Mutating a minibinder against D,D-heptose 1,7-bisphosphate phosphatase

The target, D,D-heptose 1,7-bisphosphate phosphatase from Bacillota, has this sequence: MNIQAVFIDRDGTIGGSDKVIYPGEFELFPYVAESVQLLKKSGILICSFTNQPGISKGESTFQRFETELKDFGFDKIYLCPHQHNEGCICRKPSPAMLENAAKENSLDLKKCVVIGDRWTDMLAADEVGCIKILVKTGSGKETFDKYKNNGFFGRWEEVKPDYVAEDLNEAVKWLMATL

The starting design is a helical minibinder of 72 residues: NDDKEEAERRFAELFERLERLAESSAEAEELRRRLEKAFRDFAANPDDPGFLRDLDDDLTQFEDAIAAEAAQ

Backbone model:
Amino acid sequence: MNIQAVFIDRDGTIGGSDKVIYPGEFELFPYVAESVQLLKKSGILICSFTNQPGISKGESTFQRFETELKDFGFDKIYLCPHQHNEGCICRKPSPAMLENAAKENSLDLKKCVVIGDRWTDMLAADEVGCIKILVKTGSGKETFDKYKNNGFFGRWEEVKPDYVAEDLNEAVKWLMATL
Amino acid sequence: NDDKEEAERRFAELFERLERLAESSAEAEELRRRLEKAFRDFAANPDDPGFLRDLDDDLTQFEDAIAAEAAQ
């Protein structure tokens, strides 16, 4: 398989905690640098894929997130700066950020991977046919437990991860070995 | 704060809509019970930001489900 891009959530997937942590205080999980290096060596485009409503609240800026993520090794920055009540088209579970990335970088989304810790990541990915990896860091254990225990309903119940990983490092190793 | 207030507003609007739908829909009644439980869990854990994030996902799921029900 020729994976073209990986879309990686920020909060709870590459670092941080169950609290909102803005650039400057946000800490990566210990294994993230290794994971990024594996992807770079394979020529895979590394994209962020994050909802950051703190931007529209004036609590941080797009530029601070962009600088942070580029320093972590991300090639392209996709983020939604809106609060829920703004009625935007980009906030996950909308797939709009994935669709924009595909247009901008000439990607086939069926050859792309989404990695995240929340079900909204799985929904956005499923809508456009991306490969779906759920990580159990951040909110991911709770998300996985809810999935296993029939805690979703309607169209949310119809989505299934392609792989469930303990963390980003396992997720990246799986996709490199399997895809 | 603004995130808690927004979540509370979303809950109140969805709960009112589900109460009306539940008079004629067993599925809406089940959704109402799930929404109420999710909000109680959040309200019982006001210092745990994880519960606010969980409620936000739940509210989004309920909004989707209610929109689908209303479109029938």
């Amino acid at each position: 398989m020729n994976i073209q891009a990986v879309f990686i959530d920020r909060d709870g997937t590459i670092g941080g905690s169950d609290k909102v942590i803005y650039p400057g205080e946000f800490e990566l999980f210990p294994y993230v640098a290794e994971s990024v290096q594996l992807l770079k060596k394979s020529g895979i485009l590394i994209c962020s894929f994050t909802n950051q409503p703190g931007i529209s609240k004036g609590e941080s800026t797009f530029q601070r997130f962009e600088t942070e993520l580029k320093d972590f090794g991300f090639d392209k920055i996709y983020l939604c700066p809106h609060q829920h009540n703004e009625g935007c088209i980009c906030r996950k579970p909308s797939p709009a950020m994935l669709e924009n990335a595909a247009k901008e970088n000439s990607l086939d989304l069926k050859k792309c991977v989404v990695i995240g810790d929340r079900w909204t990541d799985m929904l956005a990915a499923d809508e456009v046919g991306c490969i779906k990896i759920l990580v159990k860091t951040g909110s991911g254990k709770e998300t996985f437990d809810k999935y296993k225990n029939n805690g979703f309903f309607g169209r949310w119940e119809e989505v299934k991860p392609d792989y469930v990983a303990e963390d980003l490092n396992e997720a990246v190793k799986w996709l490199m070995a399997t895809l | 704060n603004d995130d808690k207030e927004e979540a509370e507003r979303r809950f109140a609007e969805l709960f009112e809509r589900l109460e009306r739908l539940a008079e004629s829909s067993a599925e809406a009644e089940e959704l109402r019970r799930r929404l109420e439980k999710a909000f109680r869990d959040f309200a019982a854990n006001p210092d745990d930001p994880g519960f606010l994030r969980d409620l936000d996902d739940d509210l989004t799921q309920f909004e989707d489900a209610i929109a689908a029900e209303a479109a029938q």

The site combines an aromatic patch (target Phe152, Phe153 and Trp156), several basic residues (Arg91, Arg118, Lys146 and Arg155), and loops carrying Asp18, Lys19 and His84. The binder makes most of its contacts through its third helix, with help from the other two.

All structures and binding effects described here come from computation, not experiment. Each variant is made from the best design so far, the incumbent, and compared with it. Mutations always refer to the binder.

The first variant, Glu63Ile, replaces a third-helix glutamate that hydrogen bonds to target His84. Computed binding goes down sharply, and the variant has no reliable placement on the target. Isoleucine cannot accept a hydrogen bond, so the loss of a polar partner for the histidine is a plausible cause.

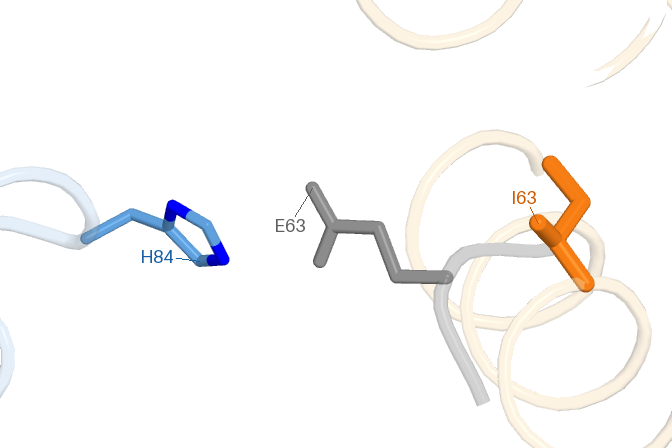
Glu63Ile near target His84, overlaid on the earlier design's pose, with the old side chain gray, the new one orange and target residues blue. In every panel, a dashed line is a polar contact in that particular model; only those that persist from model to model count as bonds in the text.

Arg9Lys changes a first-helix residue that has no consistent contact with the target. Predicted binding is essentially unchanged, and the starting design stays. The lysine also finds no lasting partner, as might be expected of a swap that preserves charge outside the contact surface.

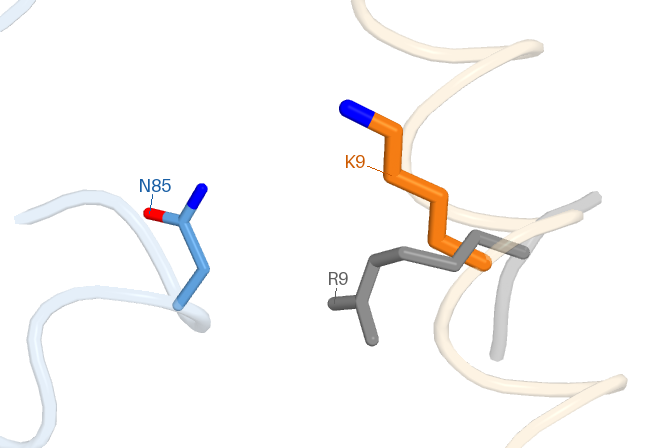
Arg9Lys, shown with target Asn85.

Gly50Asn/Asp58Trp/Gln61Leu alters the third helix. Gly50 grazes target Asp18, and Asp58 forms a salt bridge with target Lys146. Gln61 lies against the aromatic patch and hydrogen bonds to the backbone of target Phe153. The predicted effect is neutral, so the variant is not kept. Asn50 rests against Asp18, Trp58 against Lys146 and Leu61 against the patch, while binder Glu6 loses touch with target Asn85 and binder Asp48 no longer sits near Asp18. New packing may offset the lost polar bonds.

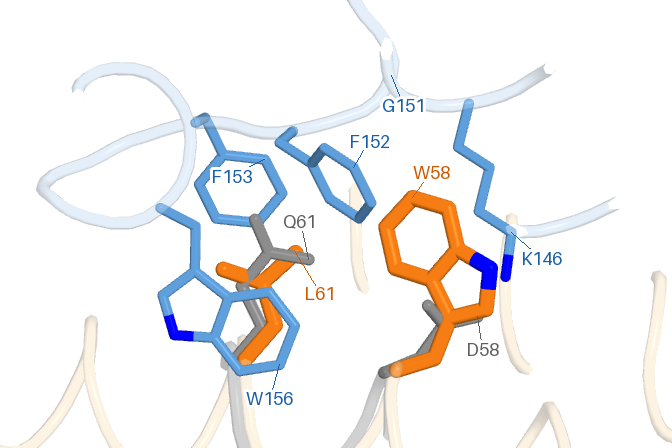
Gln61Leu and Asp58Trp with target Lys146, Gly151, Phe152, Phe153 and Trp156.

Phe62Leu shrinks a third-helix side chain that rests against target Phe153. The variant is predicted to bind more weakly, and its pose is uncertain. Leucine is still hydrophobic, but it may fit its neighbor less well than a flat aromatic ring does.

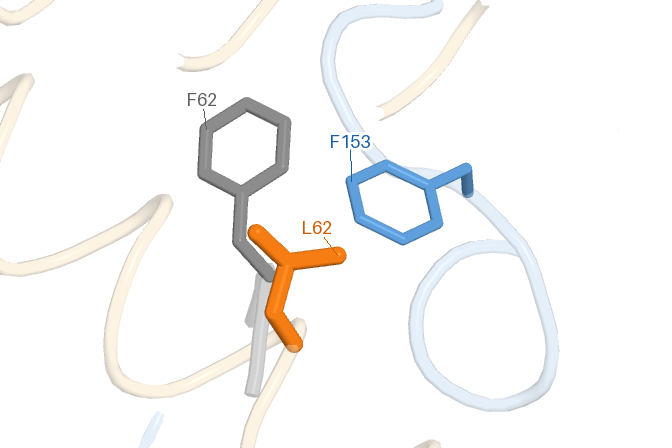
Phe62Leu beside target Phe153.

In Asp64Trp/Ala65Met, the aspartate being replaced pairs with target Arg155 and hydrogen bonds to target Trp156, while the alanine touches target Phe153. The result is a large predicted loss, with no dependable model of the complex. Removing the charge pair or crowding the patch with bulky side chains could each be responsible.

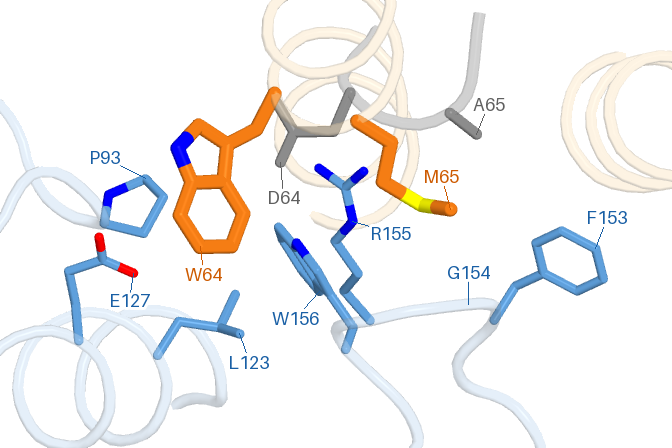
Asp64Trp and Ala65Met with target residues including Phe153, Arg155 and Trp156.

Asp58Asn/Gln61Glu moves a negative charge along the third helix, from the salt bridge with target Lys146 to the position that meets the aromatic patch. The predicted effect is strongly negative, and the binder's placement becomes unclear. Neutral asparagine cannot keep the salt bridge, and a charge beside aromatic rings can be costly, but this variant cannot separate the two explanations.

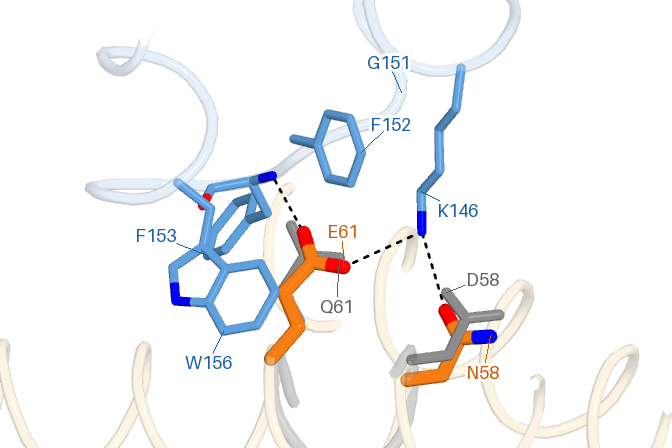
Gln61Glu and Asp58Asn with target Lys146 and the aromatic patch.

Arg53Pro/Asp58Ile removes the same salt bridge along with a well-connected arginine. Arg53 hydrogen bonds to target Ser139 and the backbone of Asp18, and lies against target Arg118, bonding to it through the backbone despite their like charges. Computed binding goes down, leaving no trustworthy pose. Proline tends to disrupt a helix, and neither new side chain can form polar bonds, so both are suspects.

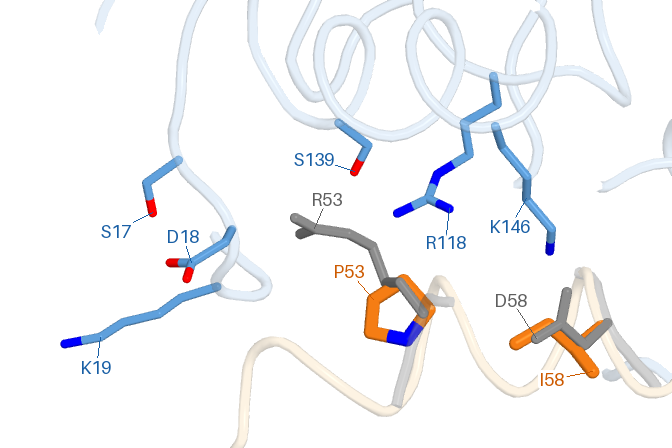
Arg53Pro and Asp58Ile with target residues including Asp18, Arg118, Ser139 and Lys146.

Arg10Lys/Gly50Ile/Phe62Val reaches across the interface. Arg10, on the first helix, leans on target His84 and hydrogen bonds to it; Gly50 brushes target Asp18; and Phe62 meets target Phe153. This variant is predicted to bind much more weakly and cannot be placed with confidence. Shrinking Phe62 has already produced a predicted loss by itself, though the other mutations may contribute.

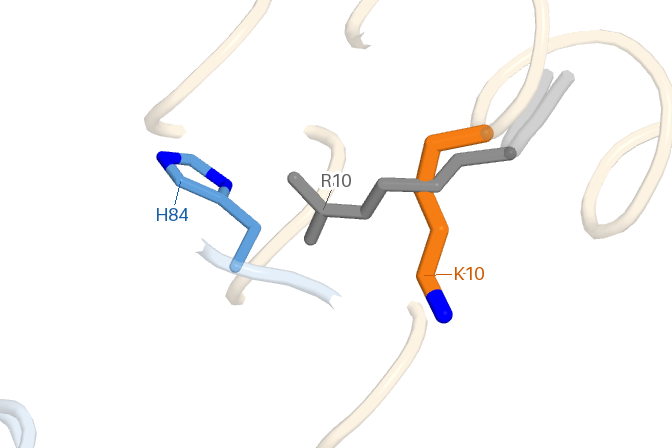
Arg10Lys next to target His84.

Gln61Met/Asp64Lys replaces the glutamine on the aromatic patch and the aspartate bonded to target Arg155 and Trp156. Computed binding falls steeply, and no convincing complex emerges. Lysine would put a positive charge near Arg155, making repulsion a likely factor, although the methionine's share is unknown.

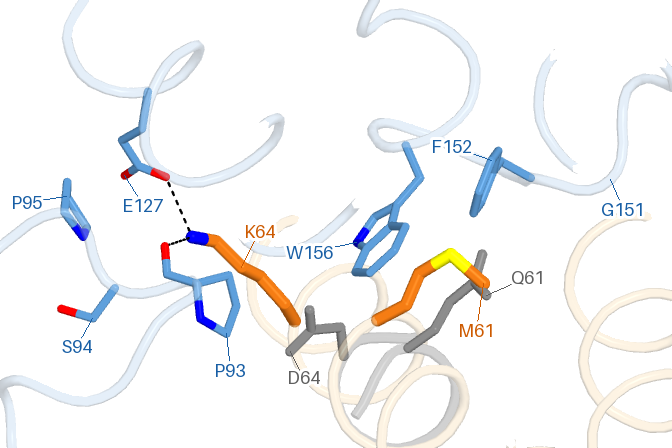
Gln61Met and Asp64Lys with target residues including Pro93, Glu127, Phe152 and Trp156.

Arg34His changes a second-helix residue that lies against target Phe153. The predicted effect is negative, with the pose left in doubt. Arginine's long chain and flat, charged tip suit an aromatic face, and the shorter histidine may not cover it as well.

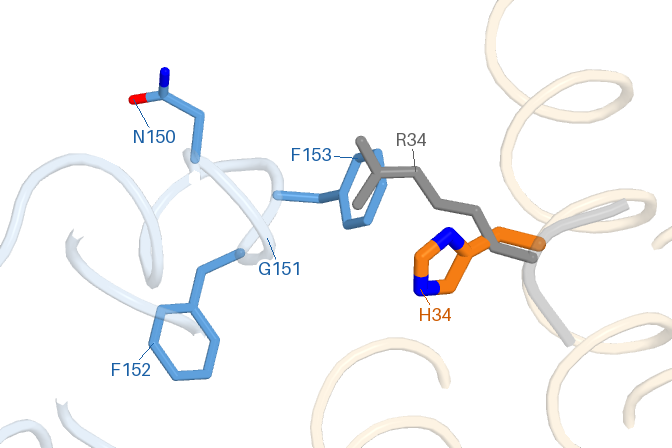
Arg34His beside target Asn150, Gly151, Phe152 and Phe153.

Glu6Asn/Arg53His/Asp58Tyr alters the residue touching target Asn85, the arginine among target Asp18, Arg118 and Ser139, and the partner of target Lys146. A large predicted loss follows, again without a reliable pose. Several polar contacts are at stake together, so no single mutation can be blamed.

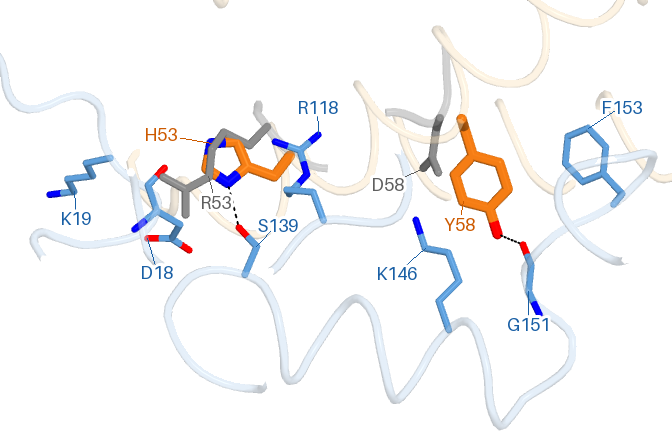
Arg53His and Asp58Tyr with target residues including Asp18, Arg118, Ser139 and Lys146.

Pro49Glu replaces the proline at the start of the third helix, which sits against target Asp18 and Lys19. The variant is predicted to bind much more tightly and becomes the incumbent. Yet Glu49 only skims Lys19. Elsewhere, binder Asp48 is no longer close to the like-charged Asp18, and binder Glu6 and Arg53 lose their packing against target Asn85 and Arg118, respectively. The direct contact hardly explains so large a change. Removing the proline may let the helix end settle differently and ease repulsion.

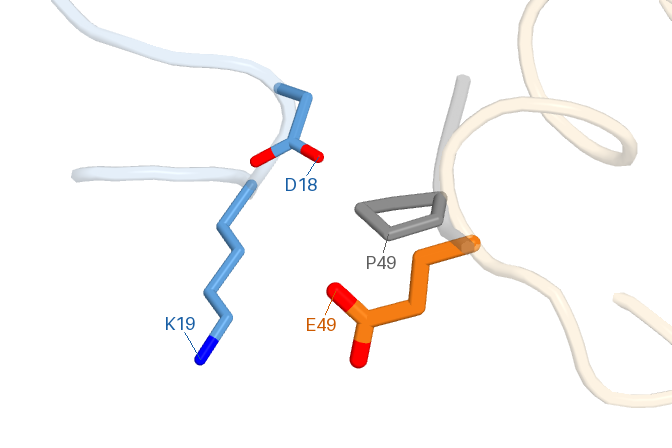
Pro49Glu with target Asp18 and Lys19.

Gln61Glu/Glu69Val, built on the Glu49 design, changes the glutamine on the aromatic patch and a third-helix glutamate with no regular target partner. Computed binding goes up, and both mutations are carried forward. Glu61 keeps the packing and the hydrogen bond to the target Phe153 backbone, and adds a salt bridge with target Lys146. Val69 has no persistent contact. The bridge is an appealing explanation, though the mutations are not tested apart. Gln61Glu appeared earlier in a large predicted loss, but there Asp58 was removed and Pro49 was still present.

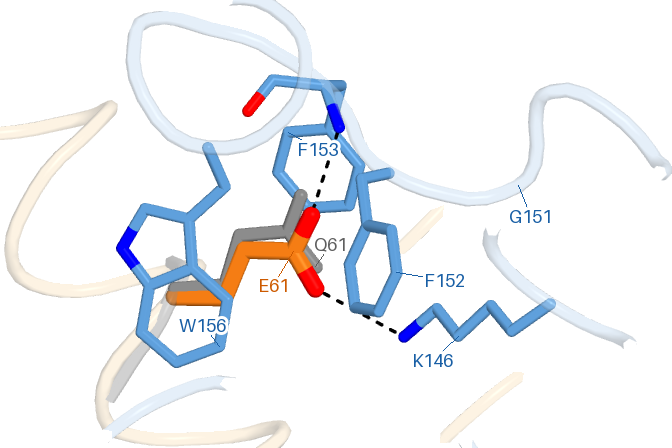
Gln61Glu with target Lys146, Gly151, Phe152, Phe153 and Trp156.

Ala68Glu puts an acid near the end of the third helix, where alanine makes no steady contact. The predicted effect is strongly negative, so the incumbent stays. Glu68 nevertheless forms a salt bridge with target Arg155, and binder Arg53 gains a backbone hydrogen bond to target Arg118. These contacts do not explain the outcome, and they show that an extra salt bridge need not mean a predicted gain.

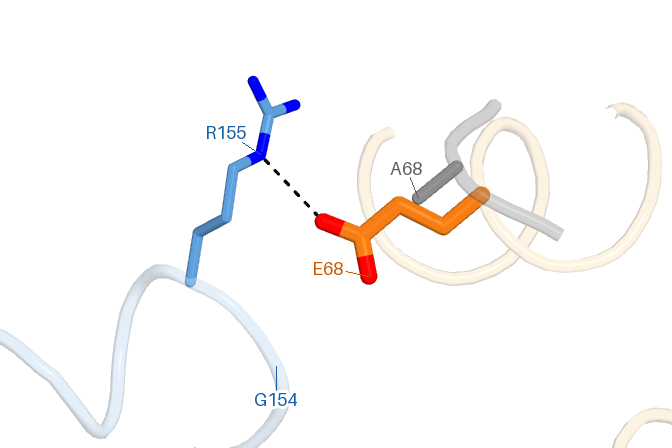
Ala68Glu with target Gly154 and Arg155.

Phe62Trp enlarges the ring that meets target Phe153. Computed binding drops a long way. Trp62 still lies against Phe153, and binder Arg53 again picks up the backbone bond to target Arg118, so no missing contact accounts for the drop. Since leucine also brought a predicted loss, the position probably needs a particular shape, beyond being hydrophobic or aromatic.

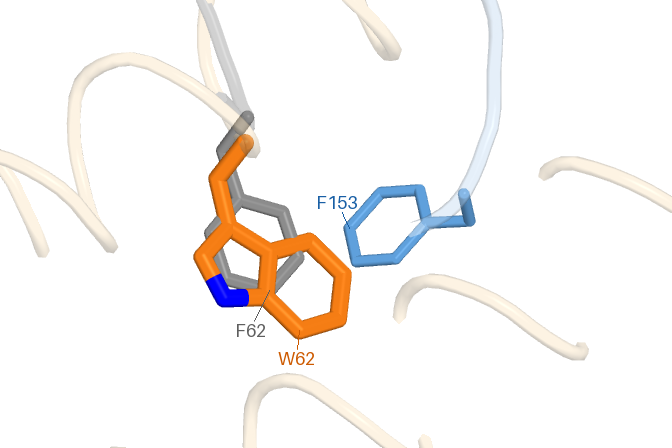
Phe62Trp beside target Phe153.

Phe39Tyr/Arg53Gln/Asp54Arg combines a second-helix position that has no stable target contact with two neighbors on the third helix. In the incumbent, Arg53 hydrogen bonds to the backbone of target Asp18 and Lys19 but sits near the positive Arg118. Asp54 pairs with Arg118 and hydrogen bonds to target Ser139, but sits near the negative Glu142. The result is a predicted gain, and this variant takes over as incumbent.

Gln53 makes a backbone hydrogen bond with Arg118. Arg54 forms a salt bridge with Asp18, keeps the bond to Ser139, and lies against Ser139 and Glu142. Tyr39 remains without a partner, while binder Glu6 gains a hydrogen bond to target His84. Moving the positive charge along by one residue seems to relieve both repulsions, though no mutation can be credited alone.

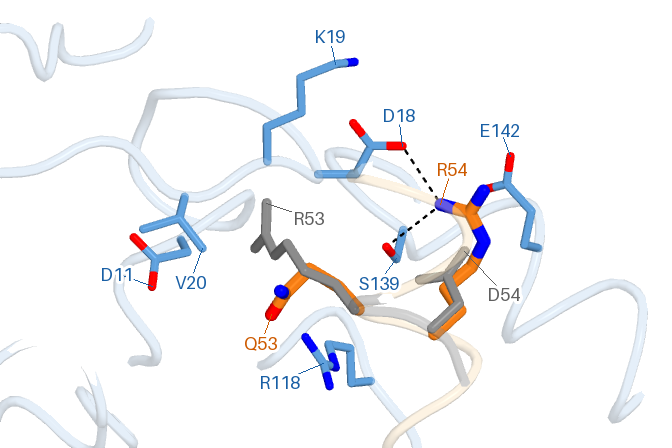
Arg53Gln and Asp54Arg with target residues including Asp18, Lys19, Arg118, Ser139 and Glu142.

Glu19Gly/Ala68Glu changes residues on the first and third helices, neither of which holds a contact with the target. Computed binding stays about level, and neither mutation is adopted. Gly19 makes no lasting contact and Glu68 only brushes target Arg155, so the interface seems little affected.

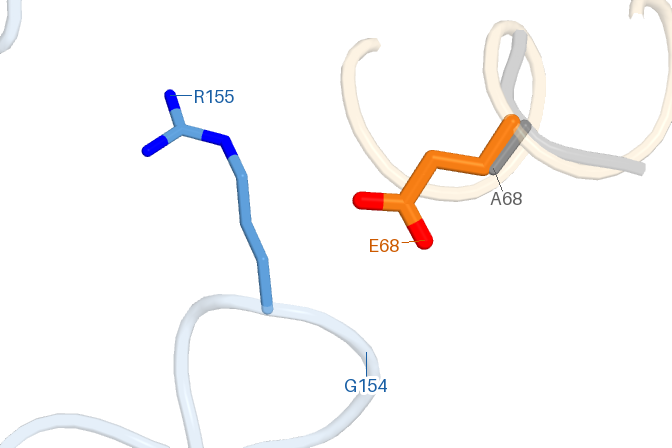
Ala68Glu, from the double mutant, with target Gly154 and Arg155.

Ala68Glu is then tried alone on the same incumbent, again replacing an alanine without a target partner. There is no appreciable predicted change, and Ala68 stays. Glu68 once more makes only glancing contact with target Arg155, and the result suggests that Glu19Gly was masking nothing. The same mutation gave a large predicted loss on the previous incumbent, so its effect appears to depend on the surrounding sequence.

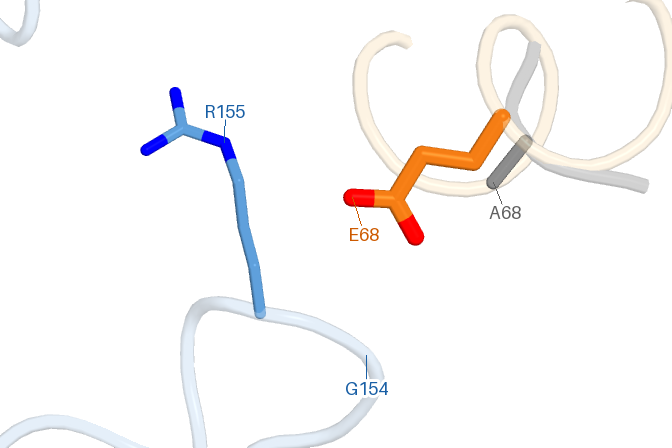
Ala68Glu alone, with target Gly154 and Arg155.

The best design overall carries Phe39Tyr/Pro49Glu/Arg53Gln/Asp54Arg/Gln61Glu/Glu69Val. It is predicted to bind much more tightly than the starting design, and its interface is modelled with confidence. Its sequence is: NDDKEEAERRFAELFERLERLAESSAEAEELRRRLEKAYRDFAANPDDEGFLQRLDDDLTEFEDAIAAVAAQ

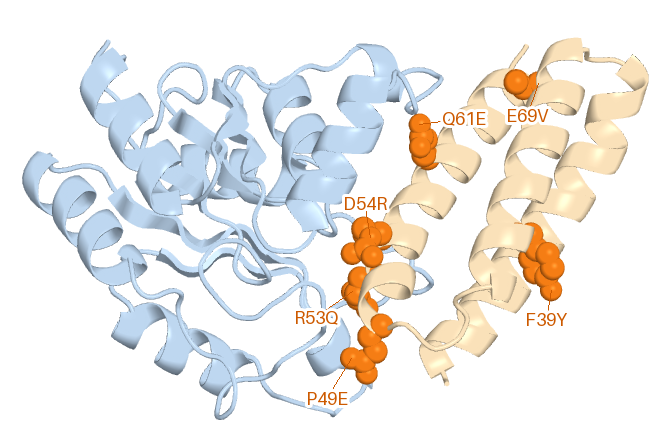
The final complex, with the target pale blue, the binder pale orange and the side chains that differ from the start as orange spheres.

For this target, the predictions favor a helix that offers acidic side chains to the basic residues and fits closely against the aromatic patch. Binder Asp56 pairs with target Arg91, Asp57 with Arg118, Asp58 and Glu61 with Lys146, and Asp64 with Arg155. Binder Leu31, Arg34, Glu61, Phe62 and Ala65 surround target Phe153, while Thr60 meets target Pro93 and Trp156. Single mutations support keeping phenylalanine at 62 and arginine at 34. Of the contacts in this list, those of Asp56, Asp57, Leu31 and Thr60 are seen in the models but never tested by mutation.

Near target Asp18, the predictions favor glutamate over proline at binder position 49, the clearest individual gain. They also favor a neutral residue at 53 with arginine at 54, tested only as part of a group. Target His84 is met by polar side chains, Glu6 and Arg10 in the final design.

The predictions argue against a smaller or larger side chain at 62, and against isoleucine at 63, even though Glu63 shows no steady contact in the final model. Replacing Asp64 looks risky, as does replacing Asp58, although that evidence comes from combined mutations and one variant with Trp58 is tolerated. An extra acid at 68 brings no predicted benefit, even when it reaches target Arg155.